Designing a nanobody against Sm D2

Our target is small nuclear ribonucleoprotein Sm D2 from Cyperoideae: MEDDTNTKKEEEEFSTGPLSVLMMSVKNNTQVLINCRNNKKLLGRVRAFDRHCNMVLENVREMWTEVPKTGKGKKKALPVNKDRFISKMFLRGDSVIIVLRNPK

Our starting nanobody, numbered sequentially along its chain, is: QVQLVESGGGLVQAGGSLRLSCVVSGSILNIIQMGWYRQAPGKQRELVAAIGRDGYTAYVDSVKGRFTISKDNAKKTVYLQMNSLKPEDTADYFCNLIRGRGRVEEVWGQGTQVTVSS

A model of the two together, with the target as the first chain:
Amino acid sequence: MEDDTNTKKEEEEFSTGPLSVLMMSVKNNTQVLINCRNNKKLLGRVRAFDRHCNMVLENVREMWTEVPKTGKGKKKALPVNKDRFISKMFLRGDSVIIVLRNPK
Amino acid sequence: QVQLVESGGGLVQAGGSLRLSCVVSGSILNIIQMGWYRQAPGKQRELVAAIGRDGYTAYVDSVKGRFTISKDNAKKTVYLQMNSLKPEDTADYFCNLIRGRGRVEEVWGQGTQVTVSS
Repeated sequence: MEDDTNTKKEEEEFSTGPLSVLMMSVKNNTQVLINCRNNKKLLGRVRAFDRHCNMVLENVREMWTEVPKTGKGKKKALPVNKDRFISKMFLRGDSVIIVLRNPK
Repeated sequence: QVQLVESGGGLVQAGGSLRLSCVVSGSILNIIQMGWYRQAPGKQRELVAAIGRDGYTAYVDSVKGRFTISKDNAKKTVYLQMNSLKPEDTADYFCNLIRGRGRVEEVWGQGTQVTVSS
């Protein structure tokens, strides 16, 4: 009978605290851009998260840049943008550097 | 055909300040994020600060309170104001942007060197 009170306190804490960017993504079904430690970026929607920034993401566009090796001495290789789609994934919070909201 | 050109790096004493600029050449439509990265010798490139389309900013812990990212859309320029500089801030600083309209792309500048002496 008291689970509703604890749930409301937790929602208020996440709505005003440092994790509010993740809560807003859950509530408004809006994208976030997540900058990860491996220099990959994830553009997706937060389905669930915890206080350690572990999260379940949906409809994710993963992005990174590669510099191809050319084998020729005088020409510099141009960076190549890569991406892939991931329908659902788990992300460990310790991989997260910066999260930005991507509002409409 | 978007290009980024950084400027404003240099030599500064510890405790000093520098302001980096990054000018975007080409269209700024559909930018999701602009940011600053840095790379010290022998280390991997690391994110420092980012600014979103609506002006929302975020920083890594090591620079919070000391660095400020901002932008001027009319000038197509993003800035990094660096205060209370430490020798540990010595690095090549790179401007970065992410944009998309269908395919998402990432663009890098060529960098500007910041050296902080003790």

Every structure and effect you will meet here is a model's prediction, unverified by experiment.

We begin with I32L and E106Y. In CDR1, I32 rests on target L33, while E106 in CDR3 forms a salt bridge with target K41 and hydrogen bonds with T65 and N81. With these substitutions, the binder is predicted to hold the target less firmly. No reliable pose emerges, so we cannot say which is responsible.

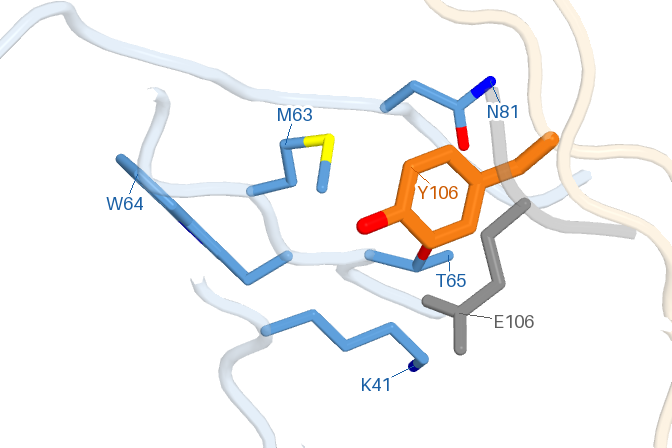
Binder E106Y beside target K41, T65 and N81, with the old side chain gray, the new one orange and target residues blue. Only one of the repeated predictions is pictured each time, with dashes for its possible hydrogen bonds; the text follows the consensus of the predictions, so the two can differ.

Next comes G52Y in CDR2, where the glycine just grazes target L100. Introducing it is expected to lower binding. The model cannot place the binder confidently, perhaps because a ring needs more room than the glycine leaves.

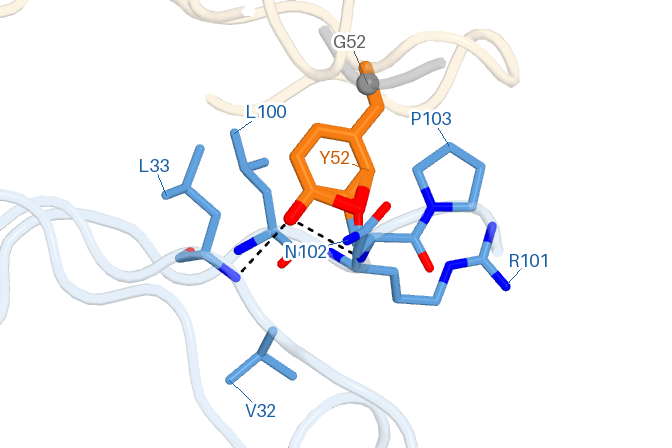
Binder G52Y near target L33, L100 and P103.

Now take I51L with V104I. In CDR2, I51 brushes target L100, and in CDR3, V104 lies against target M63. In this binder, the pair makes little difference to predicted binding. L51 has no lasting contact, while the longer I104 reaches target L43 as well as M63. We keep the starting design.

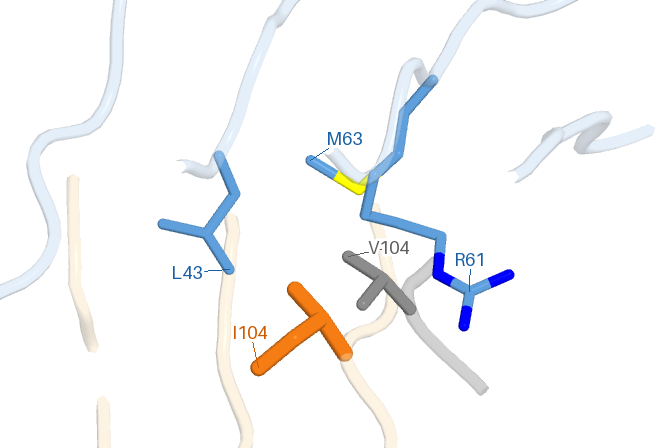
Binder V104I with target L43, R61 and M63.

The following step pairs Q33S with A50F. Q33 in CDR1 hydrogen-bonds to target N35 and touches L33 and L100, and A50 in CDR2 sits against that same L100. The change seems to hurt predicted binding, and the pose becomes uncertain. Serine may be too short to reach N35, or phenylalanine too large to fit.

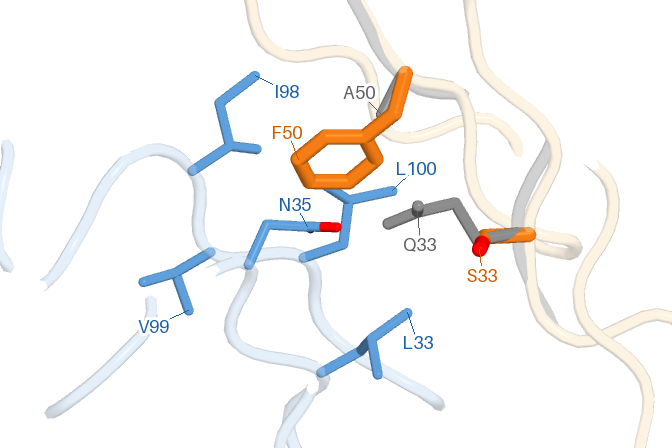
Binder A50F and Q33S laid onto the earlier pose, near target L33, N35 and L100.

Consider E106V alone, replacing the glutamate that engages target K41, T65 and N81. With it, the modelled binder holds the target about as firmly. Valine keeps the backbone hydrogen bond to N81, the pose shifts, and binder W108 meets target T65, P79 and N81. These gains may offset the lost salt bridge, but the running best stands.

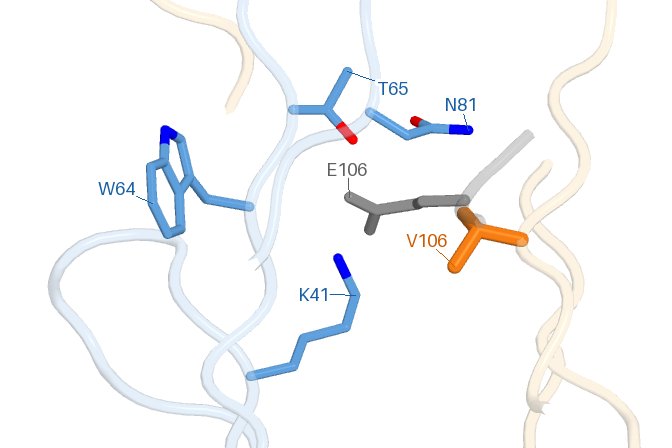
Binder E106V with target K41, T65 and N81.

We turn to Y56G and G100L. Y56 in CDR2 leans on target L100 and R101, while G100 in CDR3 has no regular partner. Introducing both is predicted to raise binding. G56 gives up most of the tyrosine's contact, but the binder's new L100 meets target L43. Covering that hydrophobic side chain may help, though neither substitution is tested alone. Both pass into the running best.

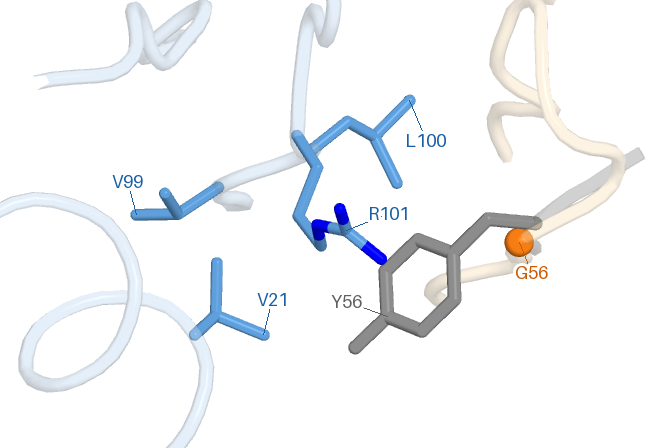
Binder Y56G beside target L100 and R101.

On that background come A50T and R53H, both in CDR2. A50 lightly touches target I98 and L100, and R53 hydrogen-bonds to the backbone of target K104. In this binder, the pair sharply reduces predicted binding, leaving no dependable pose. A branched threonine might crowd the interface, or histidine might lack arginine's reach.

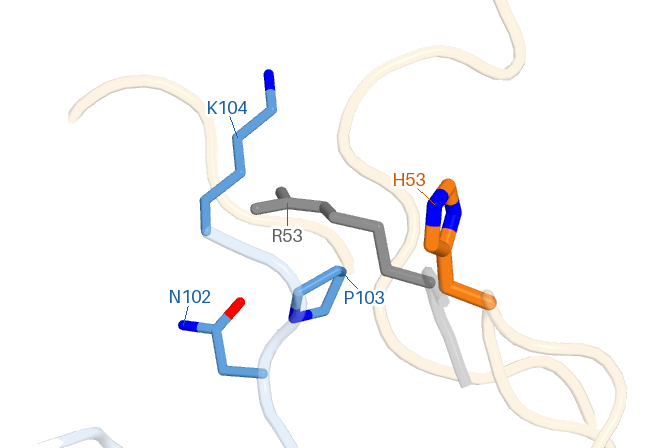
Binder R53H near target N102, P103 and K104.

Next are I32Y and A50V. I32 now contacts target L33, L43 and N102, and A50 still skims target I98 and L100. The change seems to hurt badly in the model, which finds no convincing pose. Each enlargement of A50 has accompanied a loss, suggesting a tight space, but each came with another substitution.

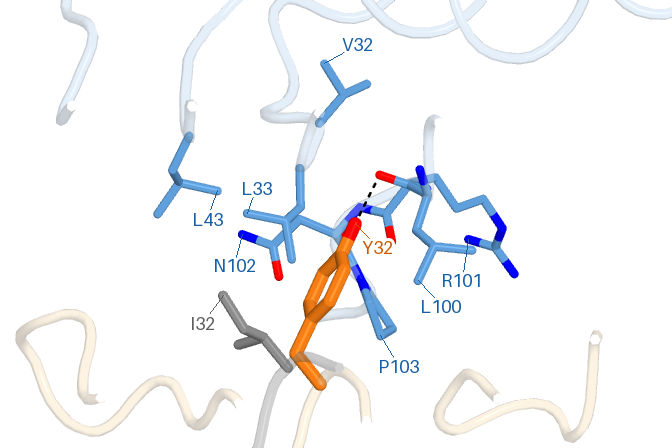
Binder I32Y among target L33, L43, N102 and P103.

D54E lengthens a CDR2 aspartate that forms a salt bridge with target R101. With it, the binder is computed to hold the target less firmly. Glutamate keeps the bridge and touches target P103, but binder R53 loses its hydrogen bond to target K104. The extra length may disturb the neighboring residue.

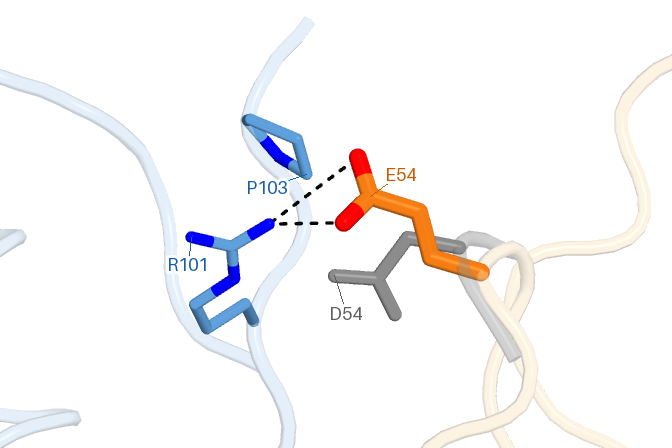
Binder D54E with target R101 and P103.

R53N changes that neighbor, the arginine bonded to the backbone of target K104. Introducing it is expected to lower binding. Asparagine scarcely reaches K104, so length probably matters here, which would also fit the histidine variant.

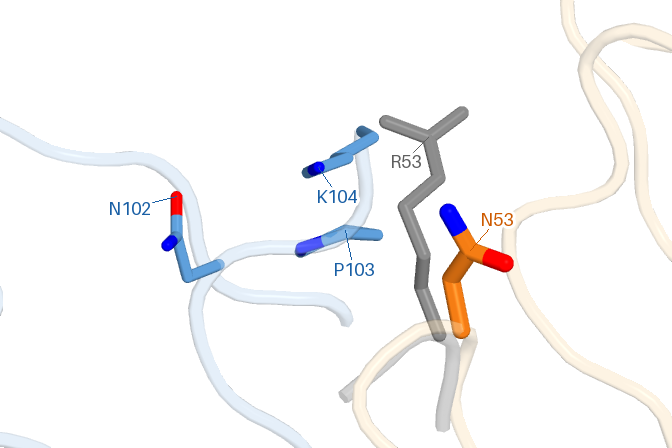
Binder R53N beside target P103 and K104.

Now combine D54Q and V104D. D54 pairs with target R101, and V104 nestles against target R61 and M63. In this binder, the two greatly reduce predicted binding, and no clear pose remains. Glutamine cannot form a salt bridge, and aspartate puts a charge beside methionine and near the target's acidic D83. Either could be costly.

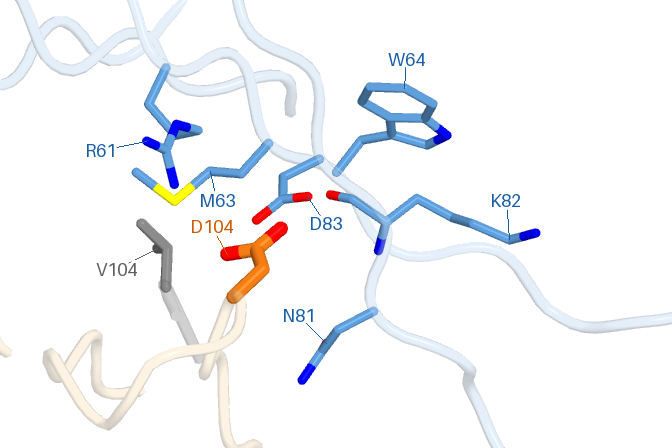
Binder V104D laid onto the earlier pose, near target R61, M63 and D83.

In CDR3, I98L replaces an isoleucine lying against target K41 and M63. The change seems to help predicted binding. Leucine keeps K41 and trades M63 for target L33, while binder L100 meets target R61 and binder D54 meets target P103. Its different branching may fit better, enough to outweigh lost contacts at binder I32, R45 and R53. L98 joins the running best.

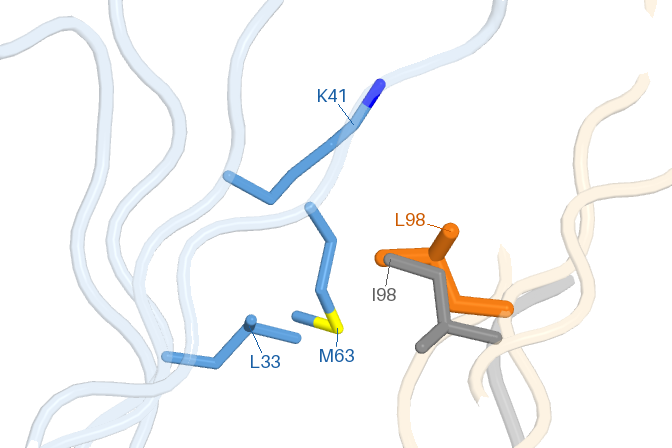
Binder I98L with target L33, K41 and M63.

V104I returns on its own, with the valine now touching target M63 and D83. With it, the binder is predicted to hold the target about as firmly. Isoleucine spans target L43, R61 and M63, but binder E106 loses its hydrogen bond to target T65. Gains and losses may cancel, and valine stays.

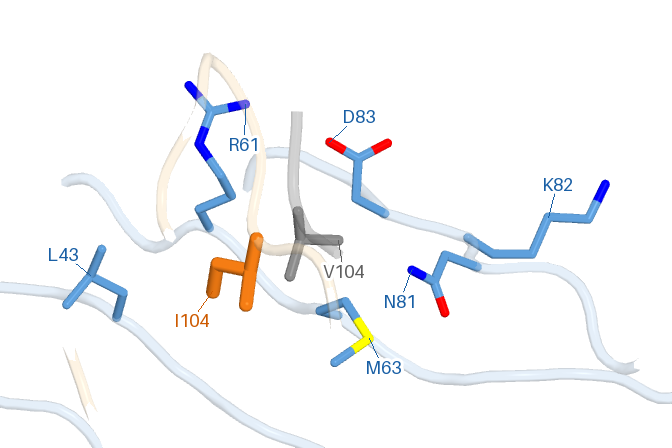
Binder V104I among target L43, R61, M63 and D83.

Staying in CDR3, we have L98E and L100W. L98 contacts target L33 and K41, and the binder's L100 rests on target R61. Introducing the pair is expected to lower binding severely. Without a trustworthy pose, we can only suspect that glutamate is poorly suited beside L33, despite the nearby lysine, or that tryptophan is too bulky.

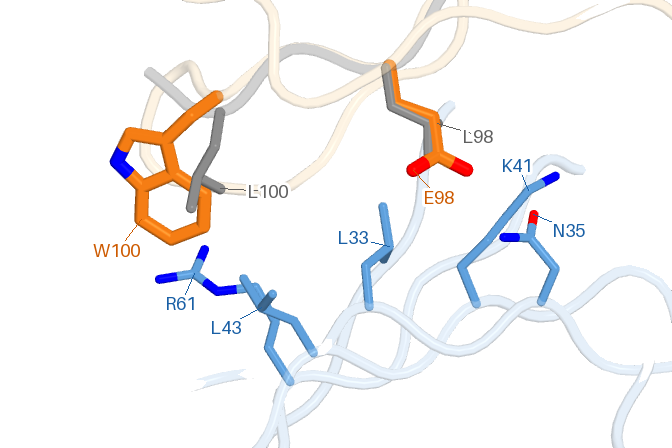
Binder L98E and L100W laid onto the earlier pose, near target L33, K41 and R61.

Then come N30S and A58Y. N30 in CDR1 has no consistent contact, and A58 in CDR2 touches target I98. In this binder, they leave predicted binding about where it was. S30 remains unengaged, while tyrosine covers target I97 and I98. The pose shifts, bringing binder I32 and L100 onto target P103 but breaking the bridge from binder D54 to target R101. It looks like an even trade, and neither substitution is kept.

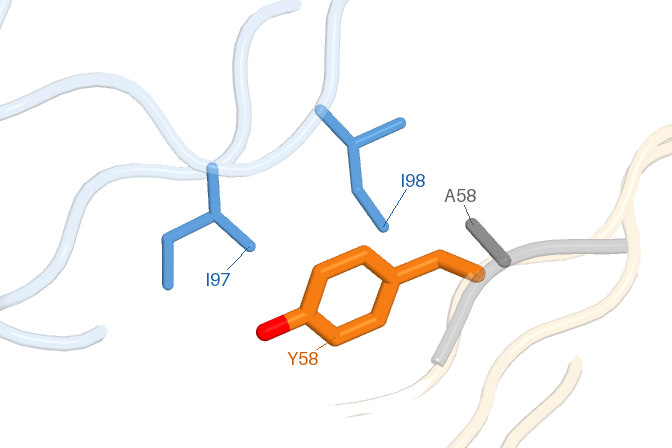
Binder A58Y with target I97 and I98, the old binder laid onto the new pose.

Now A58Y is paired with G52A, at the positions that touch target I98 and graze target L100, respectively. This change seems to help modelled binding. Tyrosine again covers target I97 and I98 with a similar shift, binder V104 gains target L43, and A52 only brushes target L100. Comparison with the previous step points toward the alanine, perhaps steadying CDR2, although N30S is also absent and the contacts offer no clear explanation. Both substitutions enter the running best.

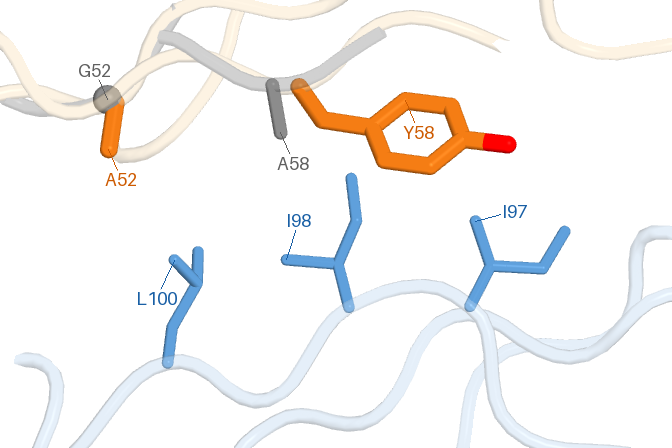
Binder A58Y and G52A with target I97, I98 and L100, the old binder laid onto the new pose.

Take L98N with V104F. L98 lies along target K41, and V104 against target L43 and M63. With these, the binder is predicted to hold the target less firmly. Asparagine still touches K41, while phenylalanine leaves L43 and contacts target M63, W64 and D83. The pose moves, and binder R45 loses its backbone hydrogen bond to target N39. The ring may displace the loop, or position 98 may prefer a nonpolar side chain.

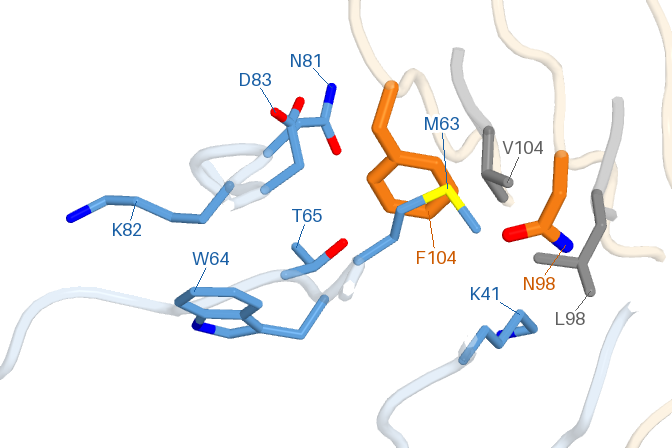
Binder V104F and L98N near target K41, M63, W64 and D83.

The best design overall therefore carries G52A, Y56G, A58Y, I98L and G100L. Its predicted binding is far better than the start's, with moderate confidence in the interface. Its sequence is: QVQLVESGGGLVQAGGSLRLSCVVSGSILNIIQMGWYRQAPGKQRELVAAIARDGGTYYVDSVKGRFTISKDNAKKTVYLQMNSLKPEDTADYFCNLLRLRGRVEEVWGQGTQVTVSS

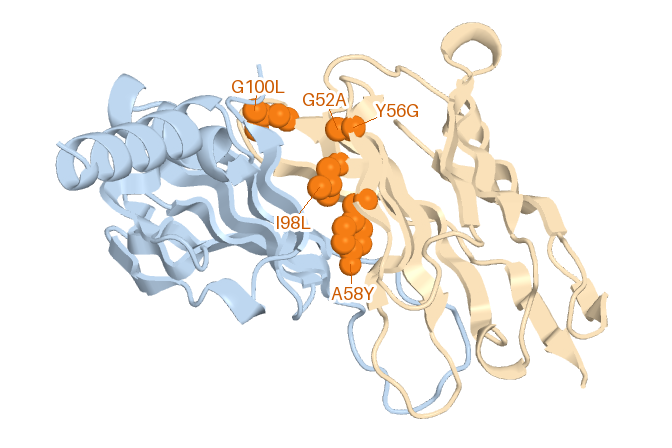
The final complex, with the target pale blue, the binder pale orange and side chains that differ from the start as orange spheres.

So what does this target want? The predictions favor medium-sized hydrophobic side chains over its strands: binder I32 on target L33, leucine at binder 98 along target K41, and valine or isoleucine at binder 104 on target L43 and M63. Binder L100 ends up against the target's loop residue P103, and Y58 covers target I97 and I98, though that ring brings a gain only alongside A52.

Around these, the favored design keeps polar contacts from binder Q33 to target N35, Y37 to target K41, R45 to target N39 and R103 to target D83. Binder E106 engages target K41, T65 and N81, although valine is tolerated there.

The predictions favor a small residue at binder 52 and argue against shortening R53 or lengthening D54, at least in the earlier pose. More tentatively, since these substitutions came in pairs, they discourage enlarging A50, placing aromatic rings at 32, 100, 104 or 106, and putting polar or charged side chains at 98 or 104.